# Reading the interface between a nanobody and a BrnT toxin

Target, a BrnT family toxin from a Deltaproteobacteria bacterium: MRFRELEAEWDDDNIEHIARHGVTPEEVEEIVYEDCYPSWIVRGRRRGIKETRWTVFGQTCAGRYLIAVIAPYTQRGVWRAVTARDMEHHTRRRYQQWRRS

Starting binder, a nanobody: QVQLQESGGGLEQPGGSLRLSCATSGVSDDVLFVGWYRQAPGKQRELVATFLMGGGTDYADFVEGRFTISRDNAKNTVYLQMNGLRPEDTAVYYCHADVLDDEDDELKDYWGQGTQVTVSS

In silico complex, binder last:
């Protein structure tokens, strides 16, 4: 499922949250919208009353390998970042292999 | 709350086999990774094998096809089958899970206490 028709919704809370890992809103948007490289996108499990979350494994245009967790709010036309951080070495190799296939 | 408990370590001879088990509990959140790391004396902890969210597995290069990660979801247990053991495989093996915590929306790493694997020289 691609999120190209949804807008990113940013506020102080989720900007500060991803900033703990040195990640910017622009970097998350690049991997969610697949601006430079394709992203491996996996649907998470639904738990309780929480919205369905999606995990995005992608590479930014500058070459940074990121994992982002996002939540779509389709009726509001937006998605929100839940968290984001760098891929560890084993995840990076897995993503590169996936991307080549 | 996520808890990980390893078992199955021990002493083995070169060429031998061991099967490690990691009992998992309290996994109510999304699990991004679950698998095995190892740490030999004086070295940094390194990945051995892991399951990835959405399916699939990843192995460190040094595994060279000798180890296999598997799981039994009915028992909430992850296994590492270790064949063709070598003295350089001597290490403490740790179960590891990376989980998205619903309370604070952080990816959190959980580690077991470790199980010793010793391969005689």
């Amino acid at each position: 499922m691609r999120f190209r028709e949804l807008e990113a919704e940013w506020d102080d809370d989720n900007i500060e949250h991803i900033a703990r890992h040195g990640v910017t809103p622009e970097e998350v948007e690049e991997i969610v919208y697949e601006d430079c490289y394709p992203s491996w996108i996996v649907r998470g499990r639904r738990r309780g009353i929480k919205e369905t979350r999606w995990t995005v494994f992608g590479q930014t245009c500058a070459g940074r390998y990121l994992i982002a967790v996002i939540a779509p709010y389709t009726q509001r036309g937006v998605w929100r970042a839940v968290t984001a951080r760098d891929m560890e070495h084993h995840t990076r190799r897995r993503y590169q292999q996936w991307r080549r296939s | 709350q996520v808890q990980l408990q390893e078992s199955g370590g021990g002493l083995e001879q070169p060429g031998g086999s061991l099967r490690l088990s990691c009992a998992t509990s309290g996994v109510s959140d999304d699990v991004l990774f679950v698998g095995w790391y190892r740490q030999a004396p004086g070295k940094q902890r390194e990945l051995v094998a892991t399951f990835l969210m959405g399916g699939g597995t990843d192995y460190a290069d040094f595994v060279e096809g000798r180890f296999t990660i598997s799981r039994d979801n009915a028992k909430n247990t992850v296994y590492l089958q270790m064949n063709g053991l070598r003295p350089e495989d001597t290490a403490v093996y740790y179960c590891h899970a990376d989980v998205l915590d619903d309370e604070d929306d952080e990816l959190k790493d959980y580690w077991g206490q470790g199980t010793q694997v010793t391969v005689s020289s």

The target site spans strands (W40, V42, T55, F57, I67, V69, V82, T83, R85), helices (H17, R20, H21, H90, T91, R94) and loops (G44, R45, R46, R53, E88). All structures and outcomes here are computed, so experiments might disagree.

Numbering is sequential along each chain, not by an antibody scheme. Mutations are always in the binder, and each candidate is compared with the template, the best design so far.

## Candidate 1

Q: L52 in CDR2 packs against target W40 and R94, while D104 in CDR3 grazes target H17. If L52->F + D104->E were the only difference, would predicted binding stay the same?

A: No, it increases, and this becomes the template. F52 keeps only the R94 contact, and E104 remains peripheral. Binder E106 gains a hydrogen bond to target T83, and binder L107 reaches target V69, so better CDR3 seating may be the reason.

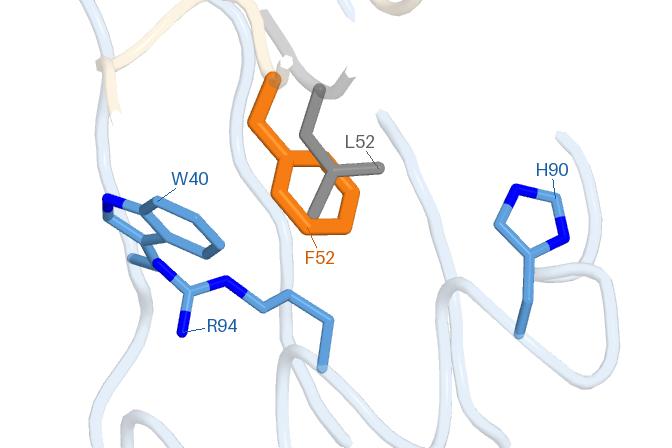
L52->F near target W40, H90 and R94, with the old side chain gray, the new one orange and target residues blue. Here and below, any dashes link polar atoms that lie close in one sampled model; the text goes by what most predictions agree on, which may be fewer bonds.

## Candidate 2

Q: D30 in CDR1 hydrogen-bonds to the target's R45 backbone. E106 in CDR3 contacts target H17, pairs with R20 and hydrogen-bonds to H21 and T83. How would you rate D30->W + E106->Q?

A: Very harmful to predicted binding, so the template stays. No reliable pose emerges. Removing two negative charges beside an arginine-rich surface is a plausible cause.

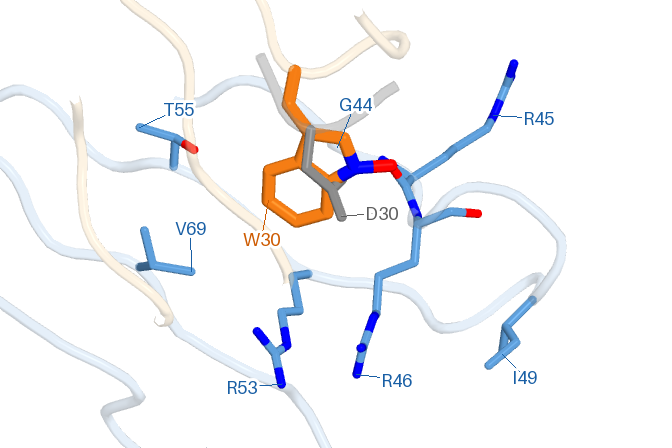
D30->W near target G44, R45, R46 and R53.

## Candidate 3

Q: F52 rests on target R94. In CDR3, D102 pairs with target R53, and L107 packs against target V69, T83 and R85. True or false: F52->Y + D102->E + L107->D weakens predicted binding.

A: True, greatly, and the template stays. The model cannot place this binder confidently. Putting a charge against a partly hydrophobic strand surface may be costly, though L107->D is not tested alone.

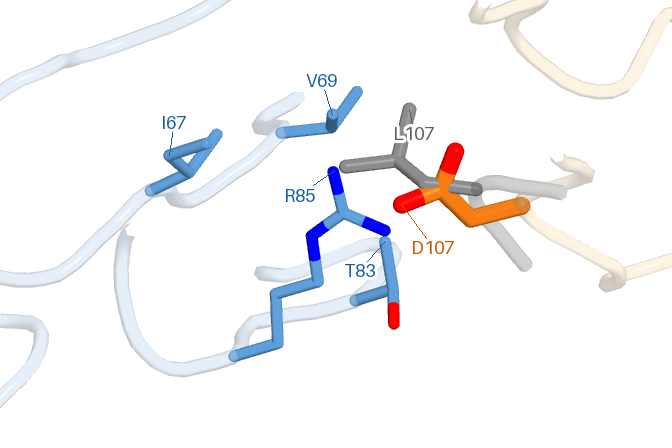
L107->D overlaid on the template's pose, with target I67, V69, T83 and R85.

## Candidate 4

Q: F52 touches target R94, neighbouring M53 lies on target V42 and T55, and D98 in CDR3 pairs with target R85. Is F52->W + M53->L + D98->W predicted to bind more strongly?

A: No, more weakly, so it is dropped. W52 spreads across target W40, F57, T91 and R94, L53 keeps only V42, and W98 trades the salt bridge for packing on R85 and E88. Two bulky rings may fit poorly despite their reach.

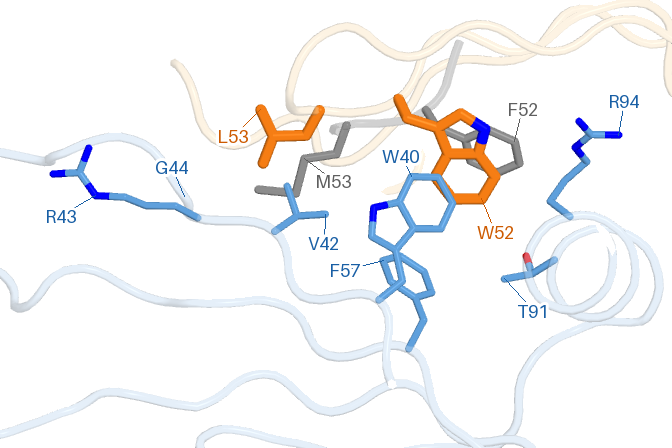
F52->W + M53->L near target W40, V42, F57, T91 and R94.

## Candidate 5

Q: L32 in CDR1 packs against target I67, and G55 in CDR2 brushes target W40 and R94. Would ordering L32->Q + G55->D be expected to give a better binder?

A: No, a worse one, and the template stays. Q32 only skims target G44 and T55, while D55 finds no lasting partner. The pose shifts, costing binder D30, L47 and F52 contacts. Losing a hydrophobic anchor or a flexible glycine could be responsible.

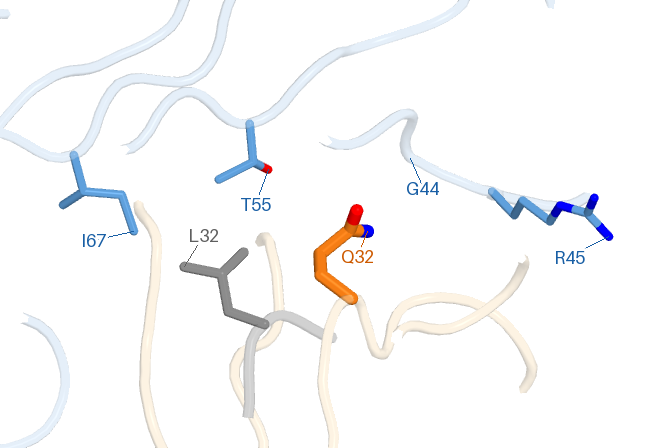
L32->Q near target G44, R45, T55 and I67.

## Candidate 6

Q: In CDR3, D98 forms a salt bridge with target R85, and D109 sits near the like-charged target E88. With only D98->F + D109->N changed, would predicted binding hold steady?

A: No, it rises greatly, making this the template. F98 packs against target I67, and N109 hydrogen-bonds to E88. Binder L107 adds packing on target I67 and a backbone hydrogen bond to R85. Relieved repulsion and added hydrophobic contact probably outweigh the lost salt bridge.

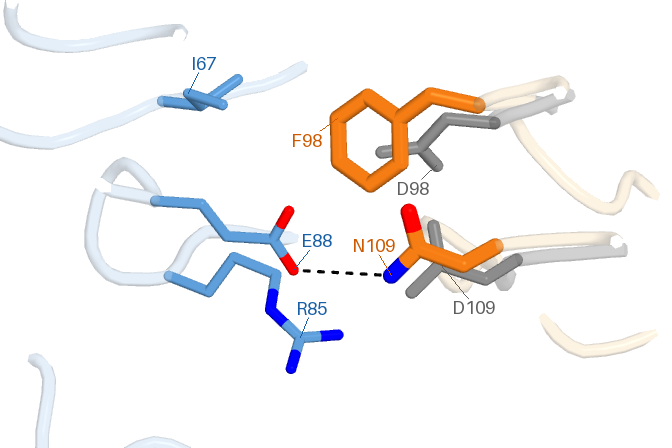
D98->F + D109->N with target I67, R85 and E88.

## Candidate 7

Q: E106 engages target H17, R20, H21 and T83, while L107 covers target I67, V69, T83 and R85. What is your rating of E106->D + L107->W?

A: Most likely very harmful in the model, so the template stays. The shorter D106 keeps target H21 and pairs with R85, but loses its other partners. W107 packs broadly without the backbone hydrogen bond to target R85. Binder D30 and D102 also lose polar contacts, suggesting a disturbed fit.

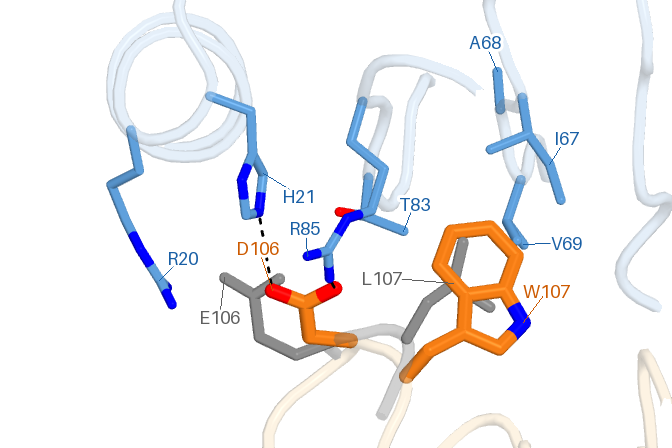
E106->D + L107->W near target R20, H21, I67, V69, T83 and R85.

## Candidate 8

Q: D30 bonds to the target's R45 backbone and pairs with its R47. G56 in CDR2 grazes target R94. True or false: D30->A + G56->Q lowers predicted affinity.

A: True, by a wide margin, and it is dropped. A30 merely brushes target R46, Q56 has no stable contact, and the pose moves. Alanine lacks the carboxylate that probably helps secure this basic loop.

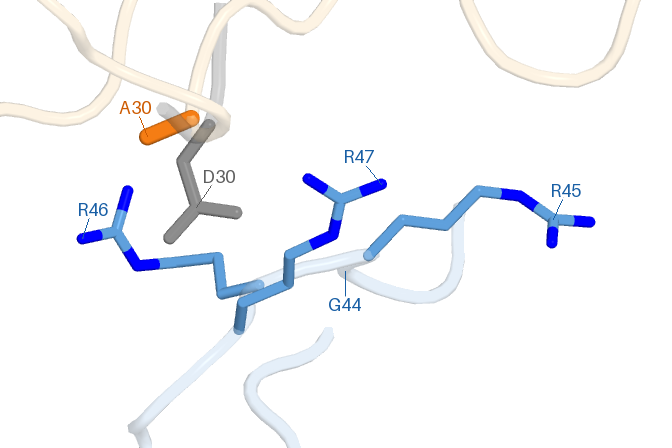
D30->A beside target G44, R45, R46 and R47.

## Candidate 9

Q: F33 in CDR1 packs against target T91, and G56 lightly touches target R94. Is F33->K + G56->I predicted to bind more strongly?

A: Yes, and it becomes the template. K33 packs against and hydrogen-bonds to target H90, while I56 lies on W40 and R94. Binder F52 gains target H90 and T91. Closer packing around this helix seems to compensate for a lost salt bridge between binder D58 and target R93.

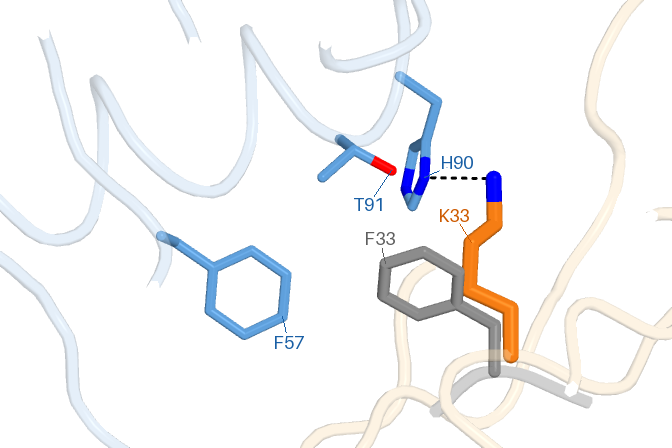
F33->K near target F57, H90 and T91.

## Candidate 10

Q: D30 bonds to the target's R45 backbone, and L32 skims target T55, F57 and I67. D105 in CDR3 engages target H17, R53 and V82. Should ordering D30->S + L32->S + D105->E yield a better binder?

A: No, the prediction is far worse, and the template stays. E105 preserves its contacts, but both serines touch the target only faintly, and the bond to R45 is gone. That suggests a loosened CDR1.

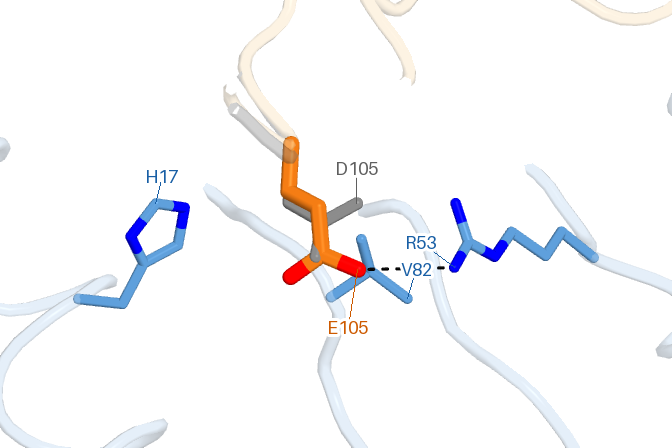
D105->E with target H17, R53 and V82.

## Candidate 11

Q: F52 packs among target W40, F57, H90, T91 and R94. D58 in CDR2 hydrogen-bonds to target H90 and pairs with R94. Would F52->I + D58->S leave predicted binding unchanged?

A: No, it decreases, so the template stays. I52 loses target H90 and T91, and S58 only packs against R94. New salt bridges elsewhere apparently cannot replace the ring's coverage and the acid's bonds.

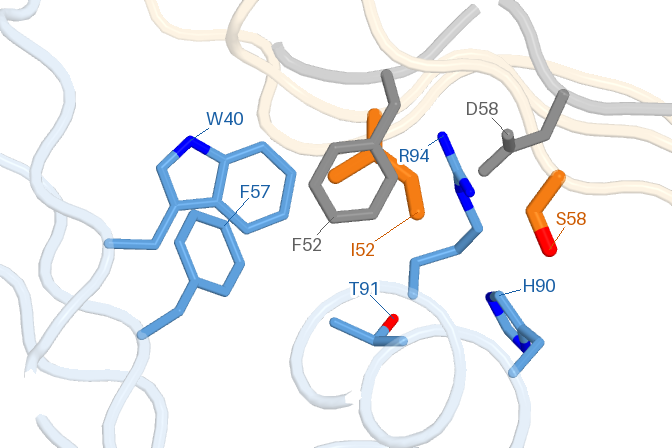
F52->I + D58->S with target W40, F57, H90, T91 and R94.

## Candidate 12

Q: In CDR2, G54 brushes target V42, and I56 packs against target W40 and R94. How does G54->L + I56->V rate?

A: Most likely harmful to modelled binding, and it is dropped. L54 finds no steady partner, and V56 only grazes target R94. Binder F52 and M53 each lose a contact. Valine may be too short, or the loop may need glycine's flexibility.

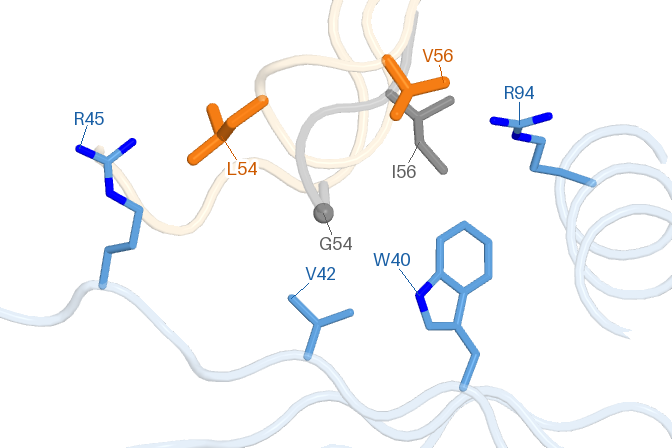
G54->L + I56->V near target W40, V42, R45 and R94.

## Candidate 13

Q: D58 bonds to target H90 and R94, and L107 lies across target I67, V69, T83 and R85. True or false: D58->Y + L107->F makes a weaker binder in the model.

A: True, much weaker, so the template stays. F107 keeps leucine's contacts. Y58 packs against target H90 and bonds to R93, but the R94 salt bridge disappears, and binder K33 leaves target H90. Disruption at this helix is the more visible explanation.

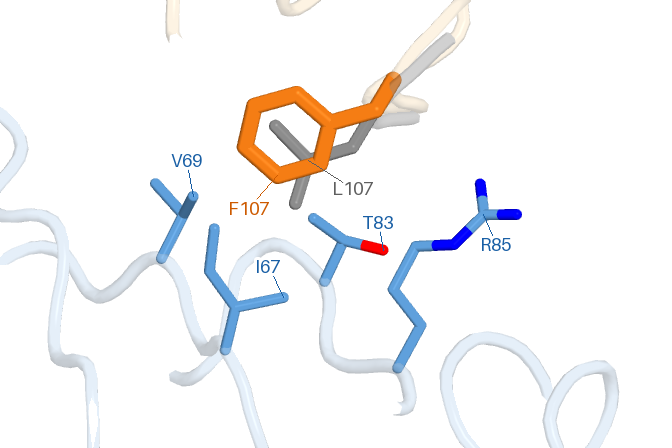
L107->F with target I67, V69, T83 and R85.

## Candidate 14

Q: M53 packs against target V42, T55 and F57. Neither V34 in CDR1 nor G55 has a steady target contact. Is V34->L + M53->L + G55->E predicted to bind more strongly?

A: Yes, and it becomes the template. L53 packs against target W40 and F57, while L34 and E55 still make no lasting contact. Binder D58 and L100 gain packing as I56 and F98 lose some. The contacts do not clearly explain the gain, especially as M53->L also appears in candidate 4.

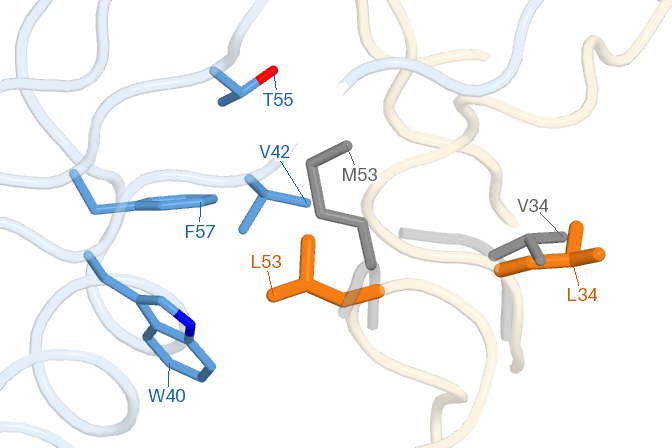
V34->L + M53->L, shown with target W40, V42, T55 and F57.

## Candidate 15

Q: D58 packs against and bonds to target H90 and R94, while F98 now just brushes target I67. Would ordering D58->G + F98->M be expected to improve the binder?

A: No, it is predicted to be far worse, and the template stays. G58 only grazes target H90, and M98 only grazes E88. Binder K33 also loses its hydrogen bond to target H90. Removing the acid probably unravels this polar network.

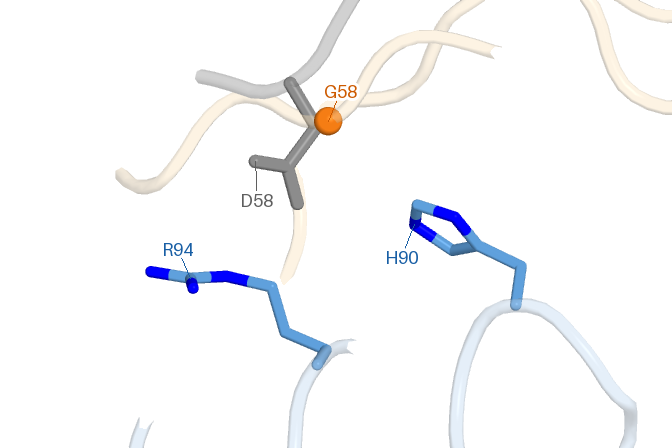
D58->G beside target H90 and R94.

## Candidate 16

Q: L53 rests on target W40 and F57, and D102 pairs with target R46 and R53. If L53->Q + D102->A were the only change, would predicted binding stay the same?

A: No, it decreases, so the template stays. Q53 touches target V42 and F57 but leaves W40, and A102 has no stable contact. Losing two salt bridges and placing an amide on a hydrophobic patch could both contribute.

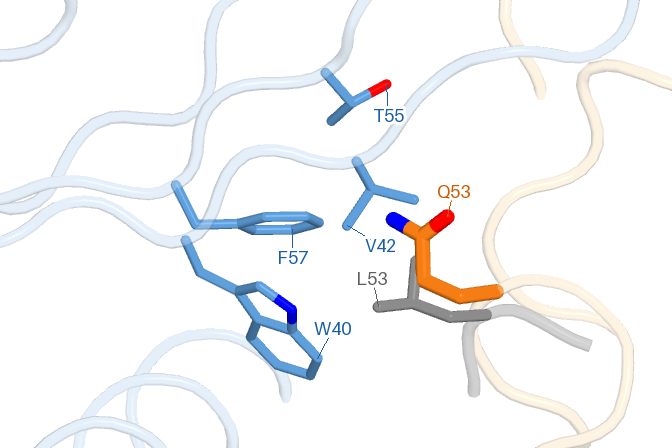
L53->Q near target W40, V42, T55 and F57.

## The final design and what the target favors

Candidate 14 is the best overall, with a confidently modelled interface and far better predicted binding than the start. It carries F33->K + V34->L + L52->F + M53->L + G55->E + G56->I + D98->F + D104->E + D109->N.

Final sequence: QVQLQESGGGLEQPGGSLRLSCATSGVSDDVLKLGWYRQAPGKQRELVATFFLGEITDYADFVEGRFTISRDNAKNTVYLQMNGLRPEDTAVYYCHAFVLDDEEDELKNYWGQGTQVTVSS

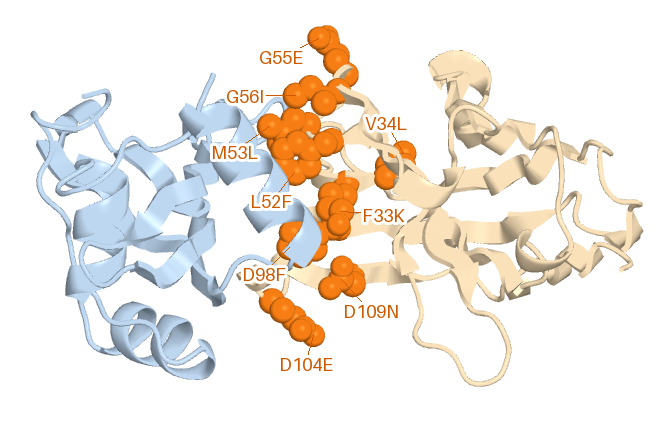
The final complex, with the target pale blue, the binder pale orange and side chains that differ from the start as orange spheres.

No mutation is tested alone, so these preferences are inferences. The predictions favor acids facing the target's basic and polar patches: binder D30 at the R45 loop, D58 at H90 and R94, D102 and D105 at R53, and E106 at H17 and H21. Near the target's acidic E88, they favor the neutral binder N109, with K33 bonding to target H90.

They also favor well-fitted hydrophobic side chains: binder F52, L53 and I56 around target W40, L32 on the neighbouring strands, and L107 over target I67 and V69. Avoid stripping the acids from binder positions 30, 58, 102 and 106, making 32 or 107 polar, or enlarging F52 and L107. Every candidate that does so is predicted to bind more weakly, even when it gains contacts.